Biochemist: The target is large ribosomal subunit protein uL22 from unclassified Candidatus Dependentiae: MQFKAQTRYIWYSPYKLRLLADVIRGKDVVSAMQWLSMYKVKRTVPVYKTLKSAVANAKDRENHEPRDLVVAEVRVDQGPIRHYFKPGAQGRSVPLRARQSHITIVVAPRTDVEKTKNKKNKLAKEA

The starting antibody Fv, numbered sequentially along each chain, is: VH: QVQLVQSGAEVKKPGASVKVSCKASGYTDDDDVYHWVRQAPGQGLEWMGYIFADNGLKKYNEKFKGKATMTSDTSASTAYMELSSLRSDDTAVYYCARYEDGPEDRMYWGQGTTVTVSS VL: DIVMTQSPSTLSASVGDRVTITCKASQSVNKYVAWYQQKPGKAPKLLISDASKLKSGVPSRFSGSGSGTEFTLTISSLQPDDFATYFCQQQDRTPYTFGQGTKLEIK

The predicted pose of the binder on its target:
């Protein structure tokens, strides 16, 4: 059984956020949360909070503990483009565009993920 | 606008190390990402890893973990890659590339640094 | 690791021809494929990102399409400047693997 959470309208590039998603994908939840907390910056805080929400859903619905869960899926979607200005040199404003992001994190019990992985490995071996 | 200038060609003996630099000039954002890509003679392209310019957050291709060490110096707008315990099969052109968010989402490439490892 | 397989490995064509290069991923990479052009002794040049997004300064005769596991790069009317080696790269998950390359030669 899988447990999902989503955060939308993150003020961070989908390209750069996908780099973070790749680091935590497939990790056990405890390791992923530890890694994200090490780099508490603008880009990692929304990812950490989304993961924490997915874990809370697993606790509430099926009473899973974080040590029993893995990050099964991480998906980053493009959000809208926002226009803003950043202060530049000599009092000038630099016009900027930033694409916002949406992130979806799915956690699942380690045993469920291991079953799926073993099935895929068997199929690849027979192909 | 942004240009990446890499350090010059290197000839090294097996067992030595080399540190390749990649200096960005022009306006740069401090949380941009550098990628390193190599190309052995007559071969295709091989992704080695990335590093965020601001805090050094990085990911290596497992193939190069232990061989390559990526670092960055935000104040100098320079990324570095050090290759250790060089072997002849480390002979390649090493490229840096920098992804920048902007009006056009751009990828800038350095000119490449040839590293030749021979006895 | 996701294997990116390009076809053909070598393509001979004449100026004015329409050419198509295909890249197949061993598993889904969504739309996250880039296409590069590389001439001898030069760094790769990014042509297309996210399967179909043409980069600024790249001639409109270049186009890309695809999602999931199959992607194509098309040059609608080949010019002399287009004879080069072309690479696809998946950018969905690390390691960001490249295809083996397609050498486009003058016939």
């Amino acid at each position: 059984m899988q447990f999902k959470a989503q955060t939308r309208y993150i003020w961070y590039s989908p390209y750069k956020l996908r780099l973070l998603a790749d680091v935590i994908r497939g990790k056990d939840v405890v390791s992923a949360m530890q890694w994200l907390s090490m780099y508490k910056v603008k880009r990692t805080v929304p990812v950490y909070k989304t993961l924490k929400s997915a874990v809370a859903n697993a606790k509430d619905r099926e009473n899973h503990e974080p040590r029993d869960l893995v990050v099964a899926e991480v998906r980053v979607d493009q959000g809208p483009i926002r226009h803003y200005f950043k202060p530049g040199a000599q009092g000038r404003s630099v016009p900027l565009r930033a694409r916002q992001s949406h992130i979806t994190i799915v956690v699942a019990p380690r045993t469920d993920v291991e079953k799926t992985k073993n099935k895929k490995n068997k199929l690849a071996k027979e192909a | 606008q942004v240009q990446l200038v890499q350090s010059g060609a290197e000839v090294k003996k097996p067992g030595a190390s080399v540190k390749v630099s990649c200096k960005a000039s022009g306006y740069t954002d401090d949380d941009d990402v550098y990628h390193w890509v190599r190309q052995a003679p007559g071969q295709g392209l091989e992704w080695m890893g990335y590093i965020f310019a601001d805090n050094g957050l990085k990911k290596y291709n497992e193939k190069f973990k232990g061989k390559a060490t990526m670092t960055s110096d935000t104040s100098a707008s320079t990324a570095y890659m050090e290759l250790s315990s060089l072997r002849s099969d480390d002979t390649a052109v090493y490229y840096c590339a920098r992804y920048e968010d902007g009006p056009e989402d751009r990828m800038y490439w350095g000119q490449g640094t040839t590293v030749t490892v021979s006895s | 690791d996701i294997v990116m397989t390009q076809s053909p490995s070598t393509l001979s064509a004449s100026v004015g021809d329409r050419v198509t290069i295909t890249c197949k991923a061993s598993q889904s990479v969504n739309k996250y494929v880039a296409w590069y052009q590389q001439k001898p002794g030069k760094a790769p040049k990014l042509l297309i990102s996210d399967a179909s997004k043409l980069k600024s300064g790249v001639p409109s005769r270049f186009s890309g399409s695809g999602s999931g596991t199959e992607f194509t790069l098309t040059i609608s009317s080949l010019q002399p400047d287009d004879f080069a080696t072309y690479f696809c790269q998946q950018q969905d998950r690390t390691p960001y693997t490249f295809g083996q390359g397609t050498k486009l030669e003058i016939k």

Structural biologist: Every structure and effect we discuss is predicted, and none rests on a measurement.

Biochemist: What does heavy-chain G102A do in the first trial?

Structural biologist: This CDR-H3 glycine only grazes target R97. With alanine, predicted affinity is essentially unchanged, so the starting design remains the incumbent. The alanine rests against target A98, but contacts with target K16 are lost, which may cancel any gain.

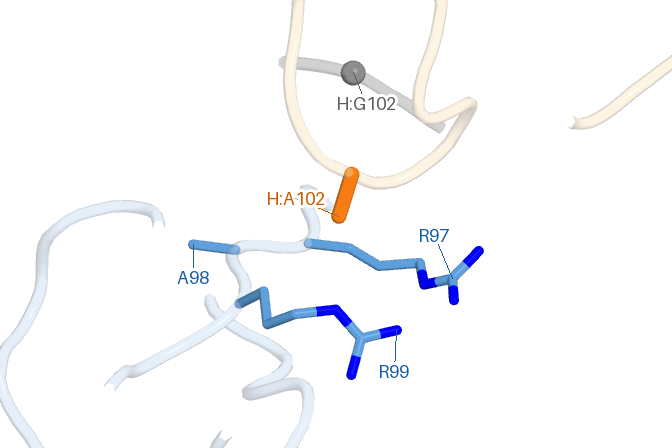
Heavy-chain G102A, with the old residue in gray, the new one in orange and target R97, A98 and R99 in blue. The close-ups each come from a single predicted structure, whose polar contacts are dashed; the text follows the consensus of the predictions, so the two can differ.

Biochemist: What about heavy-chain D31V together with Y99M?

Structural biologist: D31, in CDR-H1, makes a salt bridge and a backbone hydrogen bond to target K16, while Y99, in CDR-H3, lies against target Y15 and K16. The pair is predicted to weaken binding and is dropped. No reliable placement of the antibody emerges, so contacts cannot explain this, though valine cannot form a salt bridge.

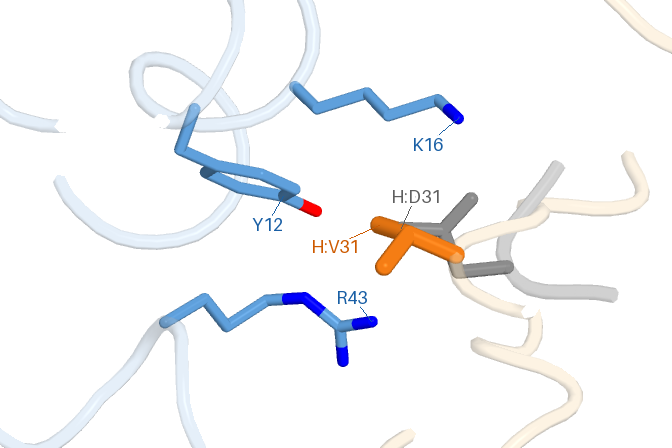
Heavy-chain D31V with target Y12, K16 and R43.

Biochemist: And heavy-chain D31S with light-chain K31Y?

Structural biologist: The aspartate again is the partner of target K16, and the CDR-L1 lysine just brushes target Q78. Predicted affinity is lower, and the incumbent stays. The serine hardly reaches target K16 and R43, and the tyrosine skims target R18 and D77. Losing the negative charge plausibly outweighs a new salt bridge from light-chain D50 to target R18, but neither mutation is tested alone.

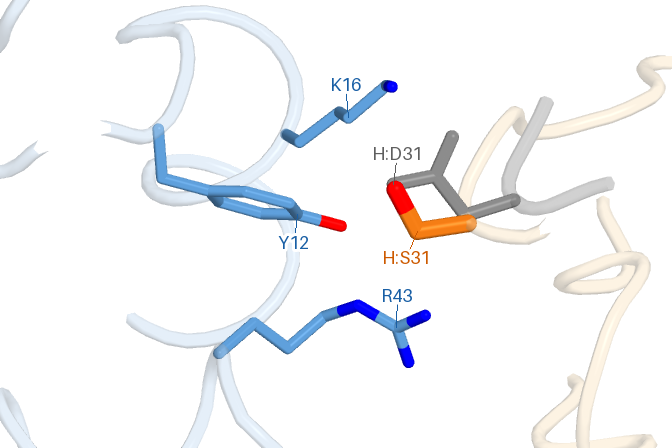
Heavy-chain D31S beside target Y12, K16 and R43.

Biochemist: How does light-chain Y96F fare?

Structural biologist: This CDR-L3 tyrosine sits against target L19. Removing its hydroxyl is predicted to strengthen binding, and the variant becomes the incumbent. Phenylalanine keeps that contact, and heavy-chain K59 gains a salt bridge to target D22. A wholly nonpolar ring probably suits the leucine better, since burying a hydroxyl is costly without a partner.

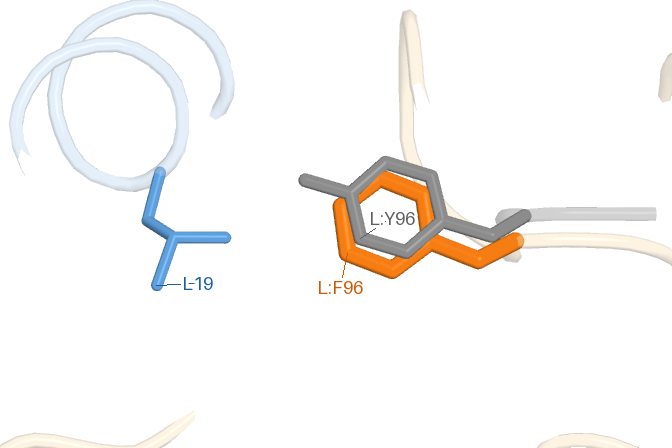
Light-chain Y96F next to target L19.

Biochemist: What happens with heavy-chain Y99H plus light-chain Q91E?

Structural biologist: The tyrosine contacts target Y15 and K16, and the CDR-L3 glutamine now only brushes target Y15 and R18. Predicted affinity is higher, so both mutations are carried forward. The histidine stays against target Y15, and the glutamate's backbone hydrogen-bonds to target R18. Negative charge may suit this basic helix, although no new salt bridge appears and the credit cannot be divided.

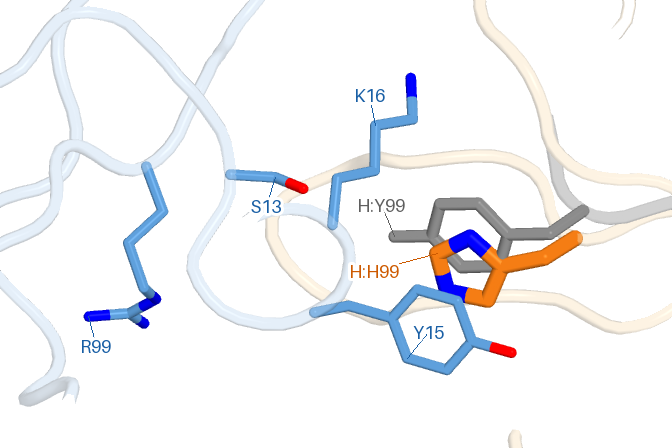
Heavy-chain Y99H among target S13, Y15, K16 and R99.

Biochemist: What comes of light-chain S52T?

Structural biologist: This CDR-L2 serine has no lasting contact with the target. Predicted affinity stays about level, and serine is retained. Threonine makes no steady contact either, and a new hydrogen bond from light-chain K53 to target Q78 brings no evident benefit.

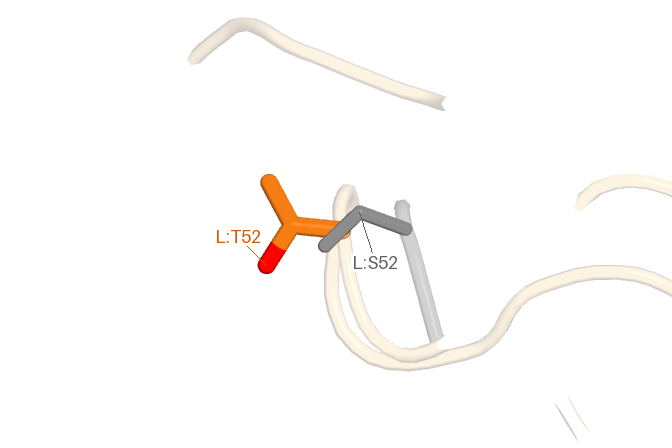
Light-chain S52T, with no target residue near enough to draw.

Biochemist: And light-chain E91Y combined with R93N?

Structural biologist: E91 has that backbone hydrogen bond to target R18, while R93, in the same loop, lightly touches target D22. This combination is predicted to weaken binding greatly and is discarded. The modelled complex is too uncertain to read contacts from. A bulky ring replacing an acid near target R18 could be responsible, but that is conjecture.

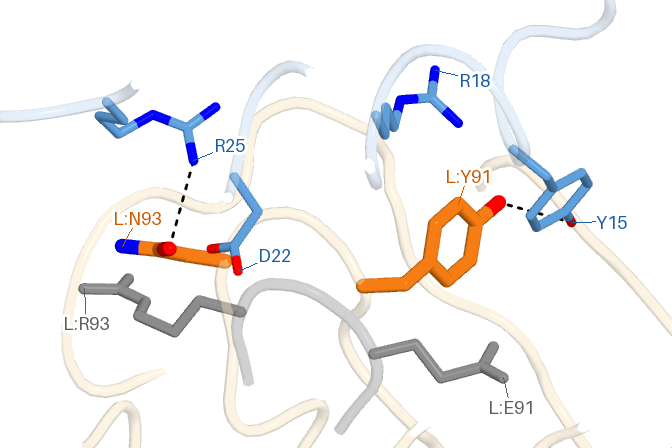
Light-chain E91Y and R93N with target Y15, R18, D22 and R25.

Biochemist: What does heavy-chain Y50M do?

Structural biologist: The tyrosine, in CDR-H2, leans on target L19. With methionine, predicted affinity is lower, so the incumbent holds. Methionine still reaches that leucine, but heavy-chain F52 and D101 lose their packing against target K16 and S13, respectively. A rigid ring may support the surrounding interface better than a flexible chain.

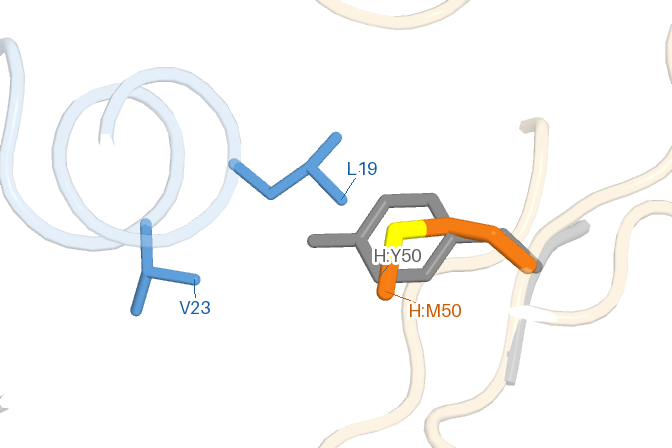
Heavy-chain Y50M near target L19 and V23.

Biochemist: How about light-chain D92H?

Structural biologist: This CDR-L3 aspartate has only glancing contact with target R18, D22 and R25. There is no appreciable change in predicted affinity, and the mutation is left behind. Histidine finds no steady partner, and heavy-chain K59 and light-chain T94 lose contacts with target D22. The contacts do not explain why that costs so little.

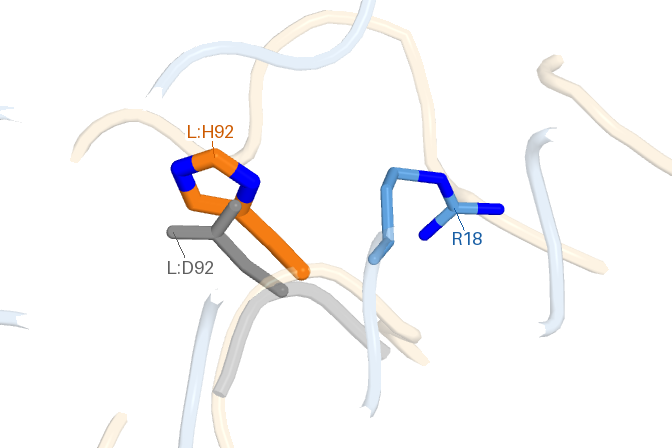
Light-chain D92H beside target R18.

Biochemist: What is the effect of heavy-chain H99L?

Structural biologist: The histidine rests on target Y15. Leucine is predicted to weaken binding, so histidine stays. The leucine meets the same tyrosine, leaving no clear explanation in the contacts. Perhaps a compact, flat, polar ring fits there better.

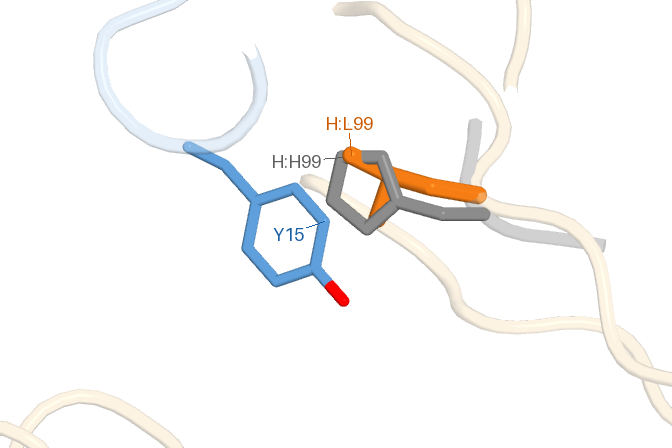
Heavy-chain H99L next to target Y15.

Biochemist: And heavy-chain H35L with L57F?

Structural biologist: H35, in CDR-H1, hydrogen-bonds to target Y15, and L57, in CDR-H2, contacts target W35. Predicted affinity is much the same, and neither is adopted. The new leucine packs against target Y15, while the phenylalanine spans target V23 and W35. Added packing may offset the lost hydrogen bond, or each mutation may be neutral.

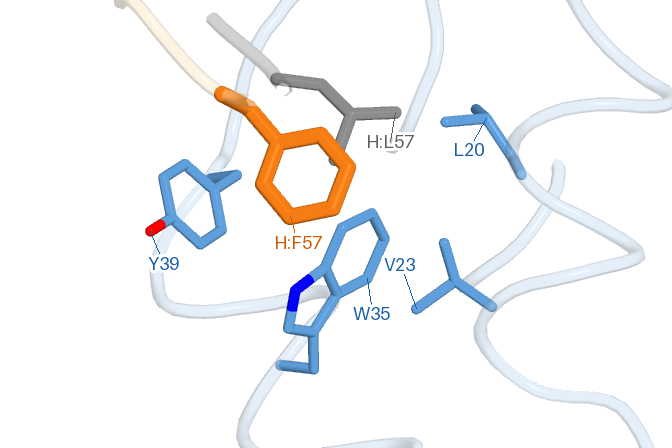
Heavy-chain L57F among target L20, V23, W35 and Y39.

Biochemist: Where does heavy-chain F52Q lead?

Structural biologist: This CDR-H2 ring lies against target K16, L19 and R43. Predicted affinity is lower with glutamine, so phenylalanine remains. Glutamine hydrogen-bonds to target Y39 and R43, which apparently does not repay the lost packing on the leucine and the long basic side chains.

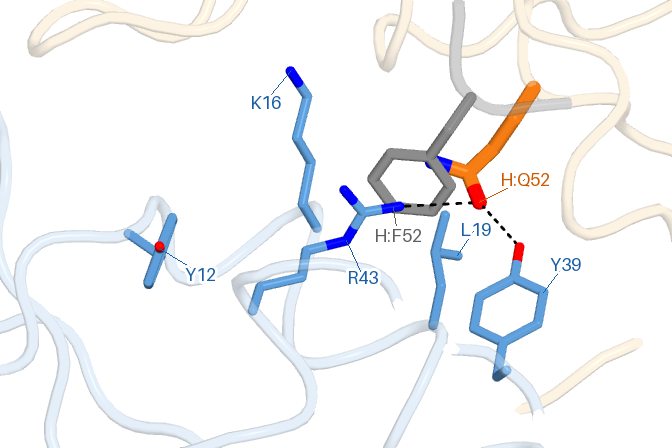
Heavy-chain F52Q with target Y12, K16, L19, Y39 and R43.

Biochemist: What about heavy-chain Y50G alongside the reversion light-chain F96Y?

Structural biologist: Both existing rings press on target L19. Together the mutations are predicted to weaken binding, and the incumbent stands. Both replacements scarcely reach the leucine, the antibody shifts, and heavy-chain H35 loses its hydrogen bond to target Y15. Glycine probably leaves a gap, and the reversion undoes an earlier gain.

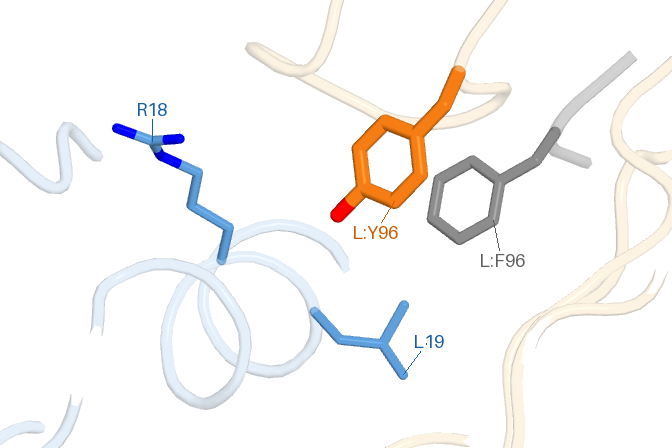
Light-chain F96Y near target R18 and L19.

Biochemist: How do heavy-chain Y50I and F52Q behave together?

Structural biologist: Both rings contact target L19, with F52 also covering target K16 and R43. Predicted affinity is far lower, and the pair is rejected. Both replacements still touch the leucine, and glutamine hydrogen-bonds to target R43, but the binding position moves. Heavy-chain D32, V33 and H35 lose their interactions with target K16, L19 and Y15, respectively, suggesting that the rings help seat CDR-H1.

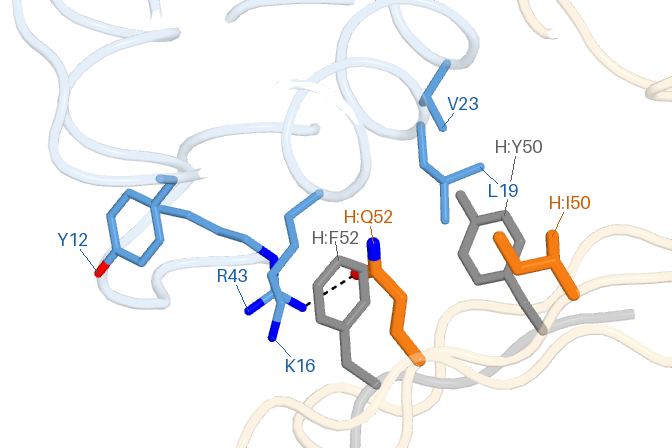
Heavy-chain Y50I and F52Q with target Y12, K16, L19, V23 and R43.

Biochemist: What does heavy-chain Y50W do?

Structural biologist: The incumbent's tyrosine rests on target L19. Tryptophan is predicted to strengthen binding and is kept. It preserves that contact and extends to target V23, so the larger ring system probably covers more of the helix's nonpolar face.

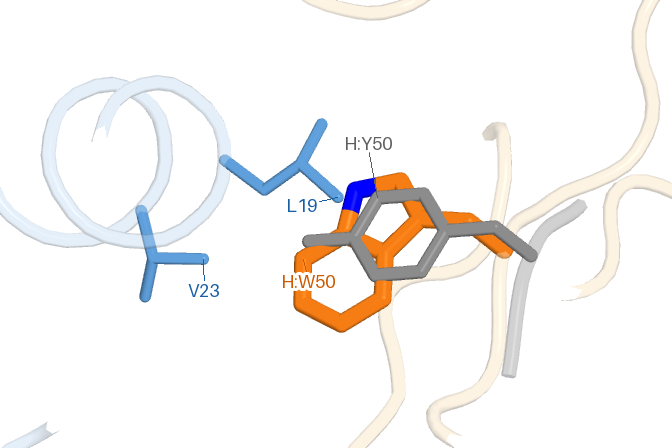
Heavy-chain Y50W near target L19 and V23.

Biochemist: Which design is best overall?

Structural biologist: The one carrying heavy-chain Y50W and Y99H with light-chain Q91E and Y96F. Its predicted affinity is far higher than the starting design's, and its interface is modelled with confidence. Its sequence is: VH: QVQLVQSGAEVKKPGASVKVSCKASGYTDDDDVYHWVRQAPGQGLEWMGWIFADNGLKKYNEKFKGKATMTSDTSASTAYMELSSLRSDDTAVYYCARHEDGPEDRMYWGQGTTVTVSS VL: DIVMTQSPSTLSASVGDRVTITCKASQSVNKYVAWYQQKPGKAPKLLISDASKLKSGVPSRFSGSGSGTEFTLTISSLQPDDFATYFCQQEDRTPFTFGQGTKLEIK

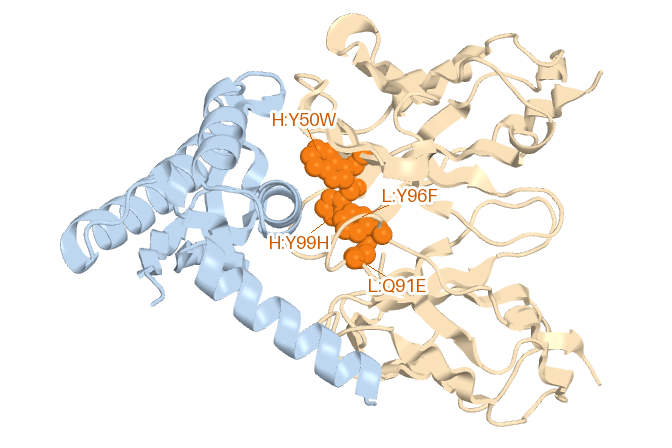
The whole final complex, with the target pale blue, the binder pale orange and side chains that differ from the start as orange spheres.

Biochemist: So what does this target want from a binder?

Structural biologist: The predictions favor aromatic rings around target L19: tryptophan at heavy-chain 50, which also reaches target V23, and phenylalanines at heavy-chain 52 and light-chain 96. Against target Y15, they prefer histidine to leucine at heavy-chain 99.

Around that core, the favored design meets basic residues with acids. Heavy-chain D31 and D32 pair with target K16, heavy-chain D29 with target K86, and heavy-chain D54 with target R43. Glutamate at light-chain 91 fits this pattern, though it is never tested alone. Target D22 is held by heavy-chain K59 and light-chain T94, in contacts that appear more forgiving.

The predictions argue against nonaromatic replacements at heavy-chain 50 or 52, even ones that add hydrogen bonds, and against a hydroxyl on the ring at light-chain 96. More tentatively, since the evidence comes from paired mutations, they disfavor giving up the acids at heavy-chain 31 and light-chain 91.